User: The target is the Nudix hydrolase domain-containing protein from Rhizobiaceae. Here are the two sequences.
Target: MSEQFSLLCEMLPQNSARSTTCVQQAGAICFRTSADSLPEVLLVTSRRNGRWGIPKGRIEAGETARAAAAREAMEEAGVRGRVSSDAIGSFVYTKDSIDLSYHLNVHLLEVEEILADFPERQSRRLQWTPLEAAVQEVSEPKLRELLLLLAAENGLCVGFELQAR
Starting binder: GLSPEEVRRRLERFYEEEVQPLLRELEGEEELRRKVREQMEEFARFVREKAEQGITPEELEEMFRKFLDRLEPYIMFYRFMRRRRRRQ

Predicted starting complex, target first:
Amino acid sequence: MSEQFSLLCEMLPQNSARSTTCVQQAGAICFRTSADSLPEVLLVTSRRNGRWGIPKGRIEAGETARAAAAREAMEEAGVRGRVSSDAIGSFVYTKDSIDLSYHLNVHLLEVEEILADFPERQSRRLQWTPLEAAVQEVSEPKLRELLLLLAAENGLCVGFELQAR
Amino acid sequence: GLSPEEVRRRLERFYEEEVQPLLRELEGEEELRRKVREQMEEFARFVREKAEQGITPEELEEMFRKFLDRLEPYIMFYRFMRRRRRRQ
């Protein structure tokens, strides 16, 4: 279905080209309202280099991207909540020390619960960051673009316009 | 598979029952409304093209579900931002 049209360009051909050369990952932009009624997002440090990003990891066998995003948010950041039905965007990136590509599916997670204890509590730093500041703080340029689009007045453009191409 | 006329009727019902309520909820958000309409028009064209190749009711329902899933993150974020502004 829809591989050739605007809504399905991101899904398509996820089946073939990306699967053969890319590690499939999912992650979550976890958001809440600050005391000042401004949107905040949750940033976590990478274990490898300590840079700021979002909770993310490999999609496991038999697991949907949505489920993996929720699991990684809990494991890496100790949050649970309502996860968007589909990704708001996705992108491919490479790590400097490995000649592999990663395809990261990014869901939204509206935080409902913050856990005091969680699997990676001892190895990850966490920071609730105003959405606009998070744009400046994340290290991955394509994640920055996605955060910029959420910060823009409607948050509309990434999914729809990428498919229109 | 469904006939082209059956597909058309199902598309019309889908629009009336699922998409129009979203557009009404987005009243006041002109750019988001416009983009949802544009996406619905492109989706309808895509469904009609697939119907020419033969489409089962189950395939069509899955296409409808995927379309709604694609919109959902944007609607979710809009609702979150809207709740913030209302301040209860």

Model: Every verdict on binding here comes from a predicted interface score, and the structures are computed models too; nothing has been measured.

User: The first trial joins two mutations, L32F/M76A. What do the old residues touch, and what happens?

Model: L32, on the binder's helix 2, packs on the target's L156. M76, on helix 3, has a wider reach, lying against F31, R82, S84, L108, L109 and E110. The pair is computed to be strongly unfavorable, so the starting design stays the incumbent. The model settles on no dependable placement for either new side chain. One likely factor is size: alanine is too small to fill the space methionine occupies. The trial can't separate that from any effect of F32.

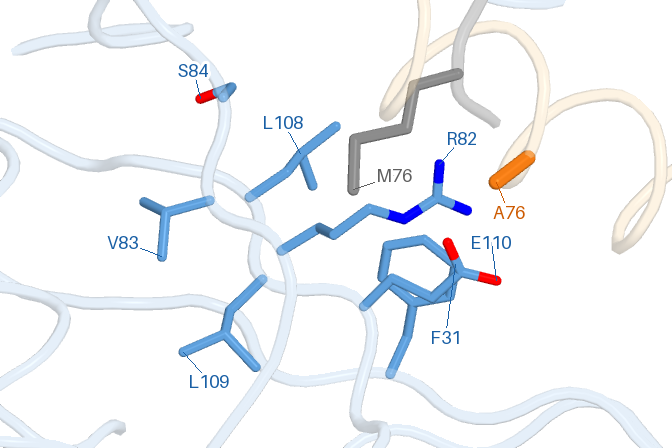
Close-up of M76A near the target's F31, R82, S84, L108 and E110, with the old side chain gray, the new one orange and the target's residues blue. Here and below, any dashes link polar atoms that lie close in one sampled model; the text follows the consensus of the predictions, so the two can differ.

User: Next is R84A, near the end of helix 3. What does the arginine do there?

Model: R84 packs on the target's T33, S37, L38 and P39, and its side chain hydrogen-bonds to the backbone of S37. The mutation is superior by the score, and R84A is carried forward into a new incumbent. A84 keeps only the contact with T33, so the contact list doesn't explain the gain. Perhaps a small, neutral side chain is easier to accommodate here than a long, charged one.

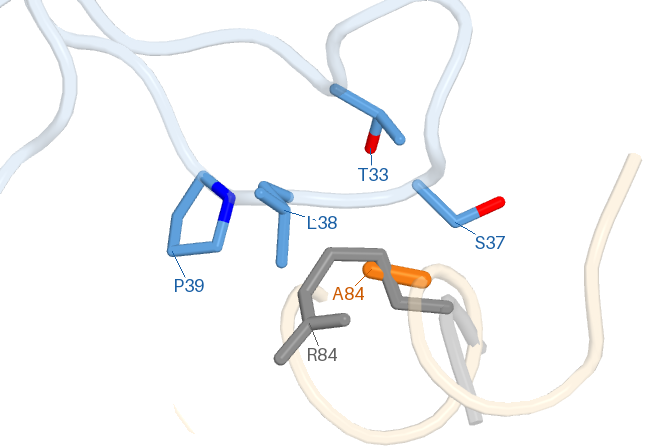
Close-up of R84A beside the target's T33, S37, L38 and P39.

User: What about F80M/A84S, tried on that incumbent?

Model: F80 is a helix 3 aromatic that packs on the target's F31, R32, T33, P39 and E110, while A84 rests on T33. By the score the double mutant is far inferior, and the incumbent stands. M80 holds on to F31 and P39 only, S84 makes marginal contact with T33, S34 and D36, and the binder's pose shifts. Losing the broad aromatic ring at 80 may be part of the cost, but the two mutations are never tested apart.

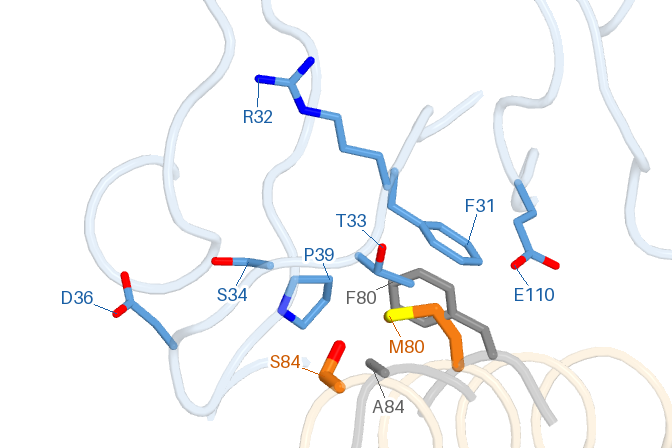
Close-up of F80M/A84S with the target's F31, R32, T33, P39 and E110.

User: And R70Q/E72N, two charged residues on helix 3 made neutral?

Model: In the incumbent, R70 makes only slight contact with the target's F5, L8, D86, A87 and I88. E72 is more engaged: it packs on S84 and S85 and hydrogen-bonds to the backbone of S85. This pair is computed to be heavily unfavorable and is dropped. Neither new side chain is placed with confidence. Both replacements are shorter or uncharged, which may weaken polar contacts, though this trial doesn't show which one matters more.

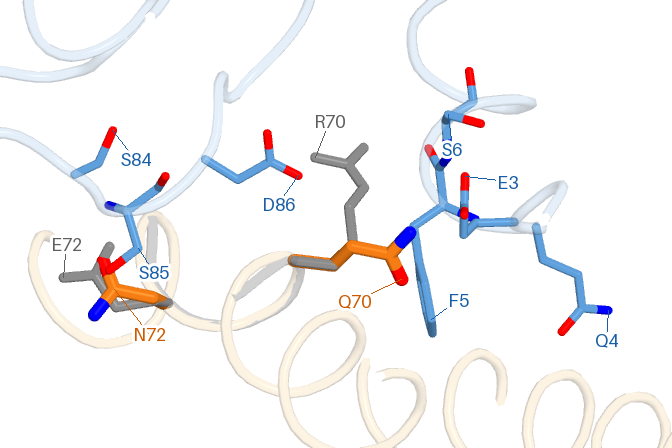
Close-up of R70Q/E72N laid onto the earlier design's pose, near the target's F5, S84, S85 and D86.

User: Trial 5 returns to position 76 with M76F. Does an aromatic ring suit the place where methionine sits?

Model: M76 still touches F31, R82, S84, L108, L109 and E110 on the target. The phenylalanine version is far inferior by the score, so methionine stays. F76 actually keeps most of those contacts and adds V83, so its own contacts don't account for the drop. The surroundings do change: P73 loses S84, F80 loses P39, and D69 ends up close to D86, where two negative charges would repel. A rigid ring may fit less easily than methionine's flexible chain.

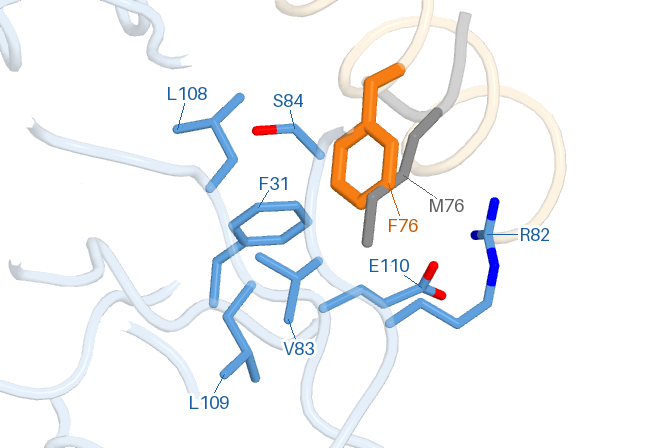
Close-up of M76F among the target's F31, R82, V83, S84, L108 and E110.

User: Now D69G, again on helix 3. What is lost with the aspartate?

Model: D69 packs on the target's S85. Taken alone, the mutation is computed to be unfavorable, and D69 remains in the incumbent. G69 only grazes D86, and the pose moves. Glycine has no side chain to offer, so the lost packing on S85 is a plausible reason.

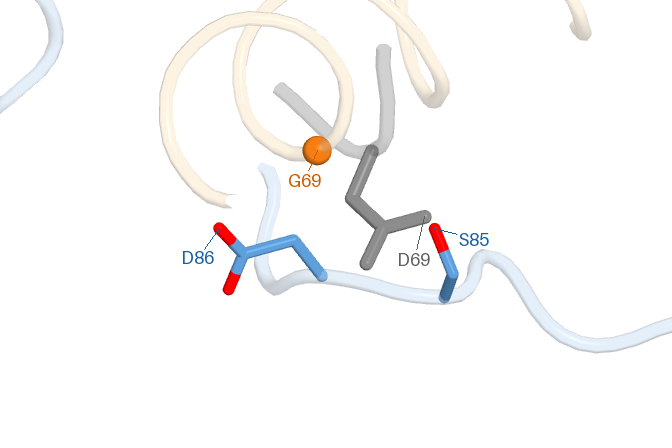
Close-up of D69G beside the target's S85 and D86.

User: E12L sits on helix 1. Is there anything for it to touch?

Model: No, E12 has no steady contact with the target. The mutation makes no real difference by the score, and the incumbent is kept. L12 finds no target contact either. Q39 on helix 2 does gain packing on the target's F160 as the pose shifts, but that brings no predicted benefit. A position away from the interface would be expected to matter little to it.

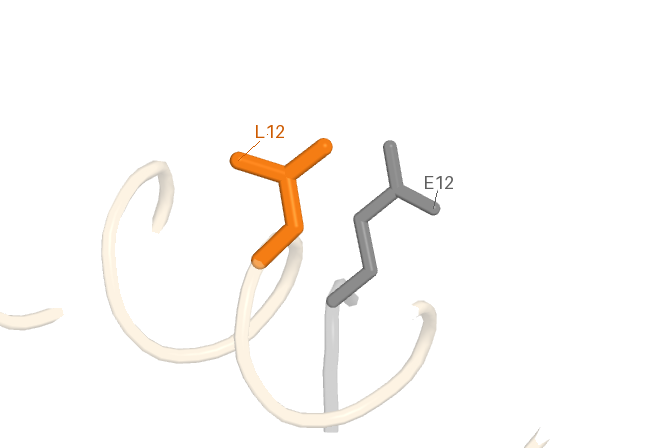
Close-up of E12L, with no target residue close enough to be drawn.

User: R83Q removes a positive charge from helix 3. What is that charge facing?

Model: It faces both ways: R83 forms a salt bridge with the target's E110 but also lies close to R82, another positive charge. The trial comes out level with the incumbent, which is retained. Q83 has no steady contact of its own, while Q39 gains F160 and R70 gains a salt bridge with D86. Losing an attraction and a repulsion together may roughly cancel out.

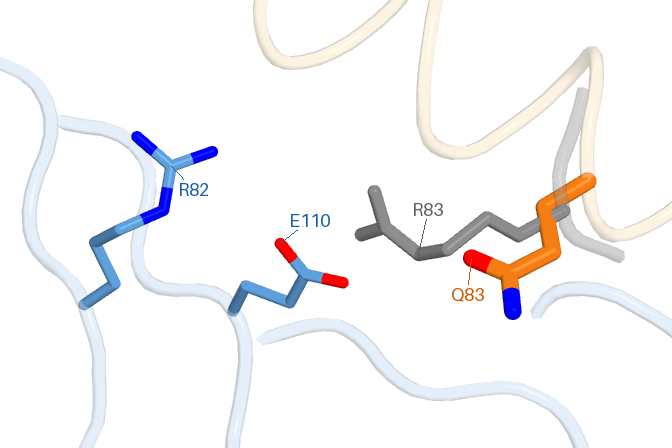
Close-up of R83Q near the target's R82 and E110.

User: Position 76 comes up again, with M76Y. How does tyrosine do?

Model: The residue being replaced is the same methionine, against F31, R82, S84, L108, L109 and E110. Tyrosine is computed to be very unfavorable there, and M76 is kept. No reliable placement emerges for Y76. Like phenylalanine, it is a bulky, rigid ring, and it adds a polar hydroxyl, so poor fit is a reasonable guess.

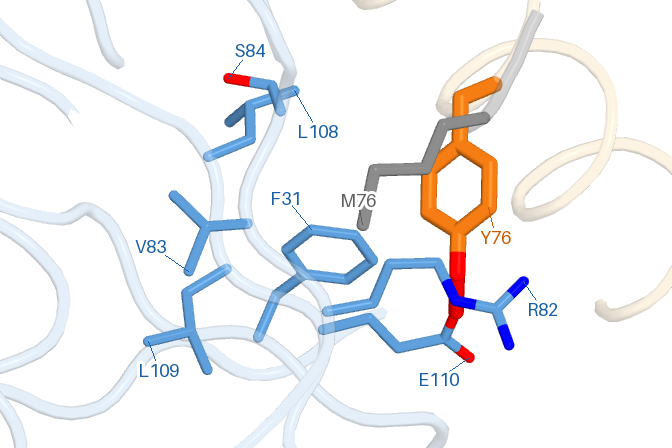
Close-up of M76Y with the target's F31, R82, S84, L108 and E110.

User: What does E42H/Y74H change?

Model: E42, on helix 2, only brushes the target's Q4. Y74, on helix 3, packs on I88 and E153. The double mutant is neither superior nor inferior by the score, so neither histidine is carried forward. H42 now brushes Q163, and H74 packs on I88 and F160. Elsewhere Q39 gains F160 and R70 gains a salt bridge with D86. Histidine is also a flat ring, which may be why 74 keeps I88, but the two effects can't be separated.

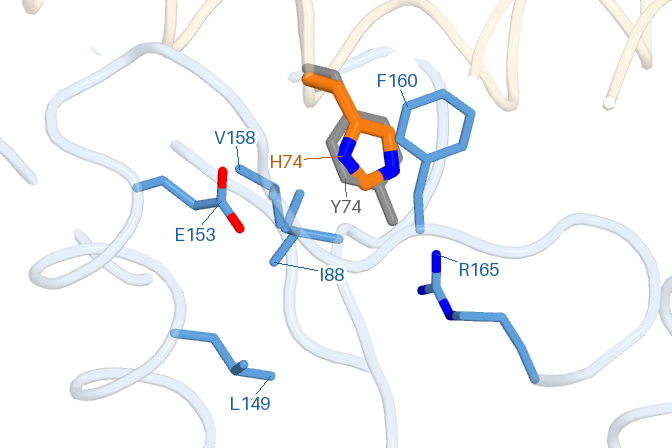
Close-up of Y74H near the target's I88, L149, E153, V158 and F160.

User: Trial 11 pairs D69G with Y74L. The glycine is inferior alone, so what happens in this company?

Model: D69 packs on S85 and Y74 on I88 and E153, as before. Together the mutations are superior by the score, and both join R84A in a new incumbent. L74 packs on V158, G69 lightly touches D86 and A87, and the pose shifts. On helix 2, K35 gains packing on L156 and a hydrogen bond to the backbone of N154, and Q39 also packs on L156. There are losses too: P73 leaves S84, and M76 leaves F31 and L108. Greasy leucine against greasy valine is a sensible match, but Y74L is never tried without D69G, so the credit belongs to the pair.

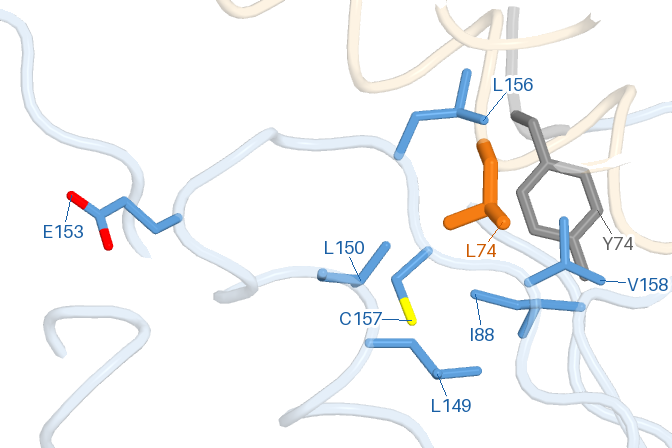
Close-up of Y74L among the target's I88, L149, E153, L156 and V158.

User: On the new incumbent, what does K35R/R70Q do?

Model: K35 has the contacts with N154 and L156 just described. R70 is now well engaged: it hydrogen-bonds to the backbone of I88 and V158 and packs on I88, L149 and V158. The pair is computed to be unfavorable and is set aside. R35 has no steady target contact, and Q70 keeps only I88. L74 gains I88 and L149, but Q39 loses V158 and E42 loses F160. Shorter, uncharged glutamine probably can't replace all that arginine does; the share due to K35R is unclear.

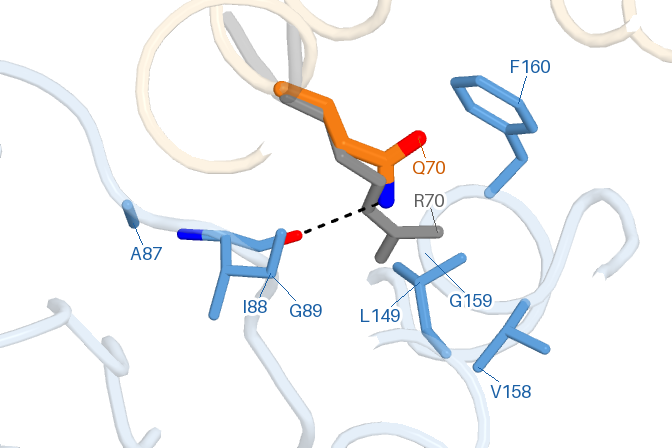
Close-up of R70Q near the target's I88, L149, V158 and F160.

User: K66A trims a lysine on helix 3. Does the target notice?

Model: K66 only skims L162 and Q163. Removing it leaves the score essentially unchanged, and the incumbent keeps its lysine. A66 has no steady contact. With so little touching beforehand, there is little to lose.

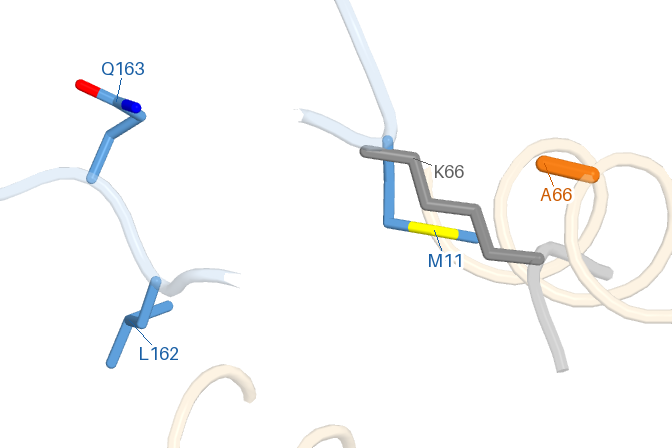
Close-up of K66A near the target's M11, L162 and Q163.

User: R70Q now comes alone. Is the arginine needed?

Model: This tests R70's contacts with I88, L149 and V158 directly. The single mutation is inferior by the score, so R70 stays. Q70 retains the hydrogen bond to the backbone of I88 but not the other contacts. K35 also loses N154 and L156, and Q39 loses C157. The likely reason is again arginine's greater length and its charge, and here no second mutation clouds the result.

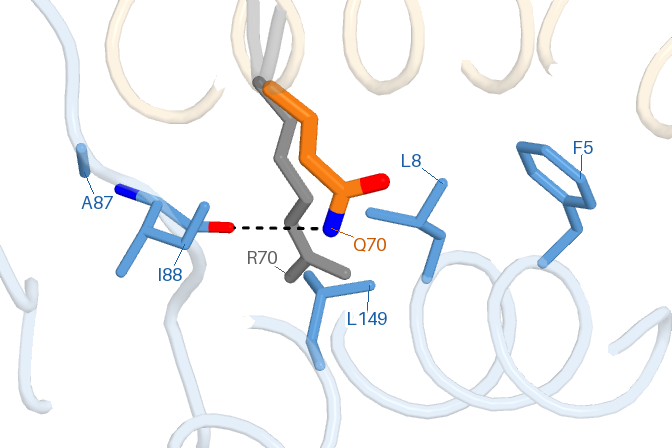
Close-up of R70Q, with the old binder laid onto the new pose, near the target's F5, L8, I88 and L149.

User: And R70Q/M76F, putting phenylalanine at 76 in this newer background?

Model: R70 is as before, while M76 now packs on R82, S84 and E110. The combination is computed to be unfavorable, and the incumbent holds. F76 regains F31 and L108 and adds V83; Q70 bonds to Q4 and to the backbone of I88. K35 exchanges its N154 bond for a salt bridge with E153, and Q39 loses L156 and C157. R70Q is already inferior alone, so it may explain the result; the part played by F76 is open.

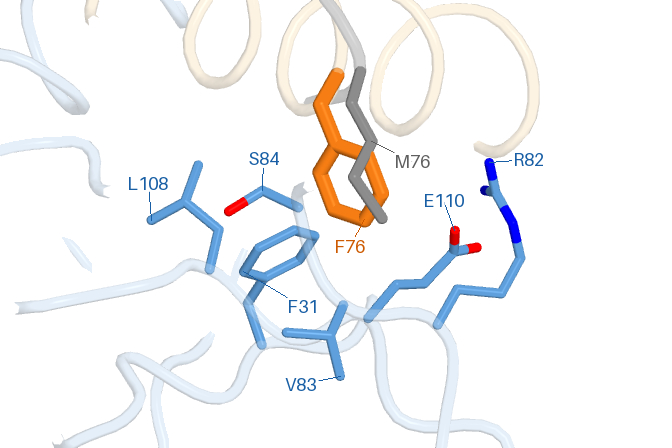
Close-up of M76F, with the old binder laid onto the new pose, near the target's F31, R82, S84, L108 and E110.

User: What of Y78H, further along helix 3?

Model: Y78 has only light contact with N154 and G155. Even so, the mutation is inferior by the score, and Y78 is kept. H78 lightly touches E153. F43 and F46 pick up contacts with M11, L8 and C9, but K35 loses its bond to N154 and Q39 loses V158. The direct contacts are too slight to explain the result; the disturbed helix 2 contacts may contribute.

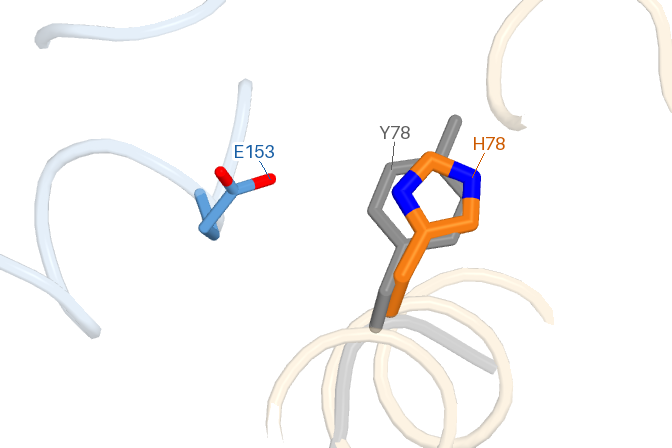
Close-up of Y78H, with the old binder laid onto the new pose, near the target's E153.

User: Which design is the overall best?

Model: It is the incumbent from trial 11, carrying D69G/Y74L/R84A. It is far superior to the start by the score, and its interface is modelled with confidence.
Final binder: GLSPEEVRRRLERFYEEEVQPLLRELEGEEELRRKVREQMEEFARFVREKAEQGITPEELEEMFRKFLGRLEPLIMFYRFMRRARRRQ

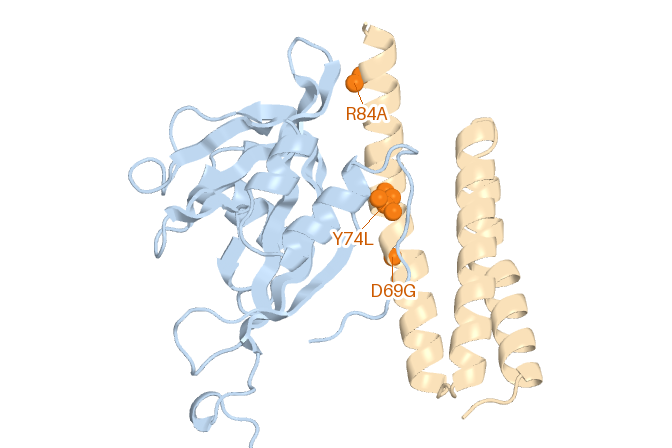
The whole final complex, with the target pale blue, the binder pale orange and the side chains that differ from the start shown as orange spheres.

User: So what does this target want from a binder?

Model: The predictions favor a helix 3 that carries most of the interface, with helix 2 supporting it. At 76 they favor methionine, flexible and greasy, near R82, S84 and E110: phenylalanine and tyrosine are each far inferior alone, and alanine fails in company with L32F. At 70 they favor a long, positively charged arginine that reaches I88, L149 and V158; glutamine is inferior alone and in every pairing tried.

At 74, leucine suits the greasy patch at V158, but its support comes only alongside G69, and G69 alone is unfavorable. At 84, small alanine beats arginine. Keeping the aromatic F80 against F31 and its neighbors, and E72 beside S84 and S85, looks prudent, though both were changed only in pairs. Y78 is also best left alone.

On helix 2, K35 and Q39 reach N154, L156, C157 and V158. Mutations that disturb these contacts in the final background tend to be inferior, though that is an association, not proof of cause. Positions 12, 66 and 83 tolerate the changes tried. The things to avoid are rigid rings at 76, a shortened, neutral side chain at 70, and judging a mutation by its count of contacts: R84A loses several and is still predicted to be better.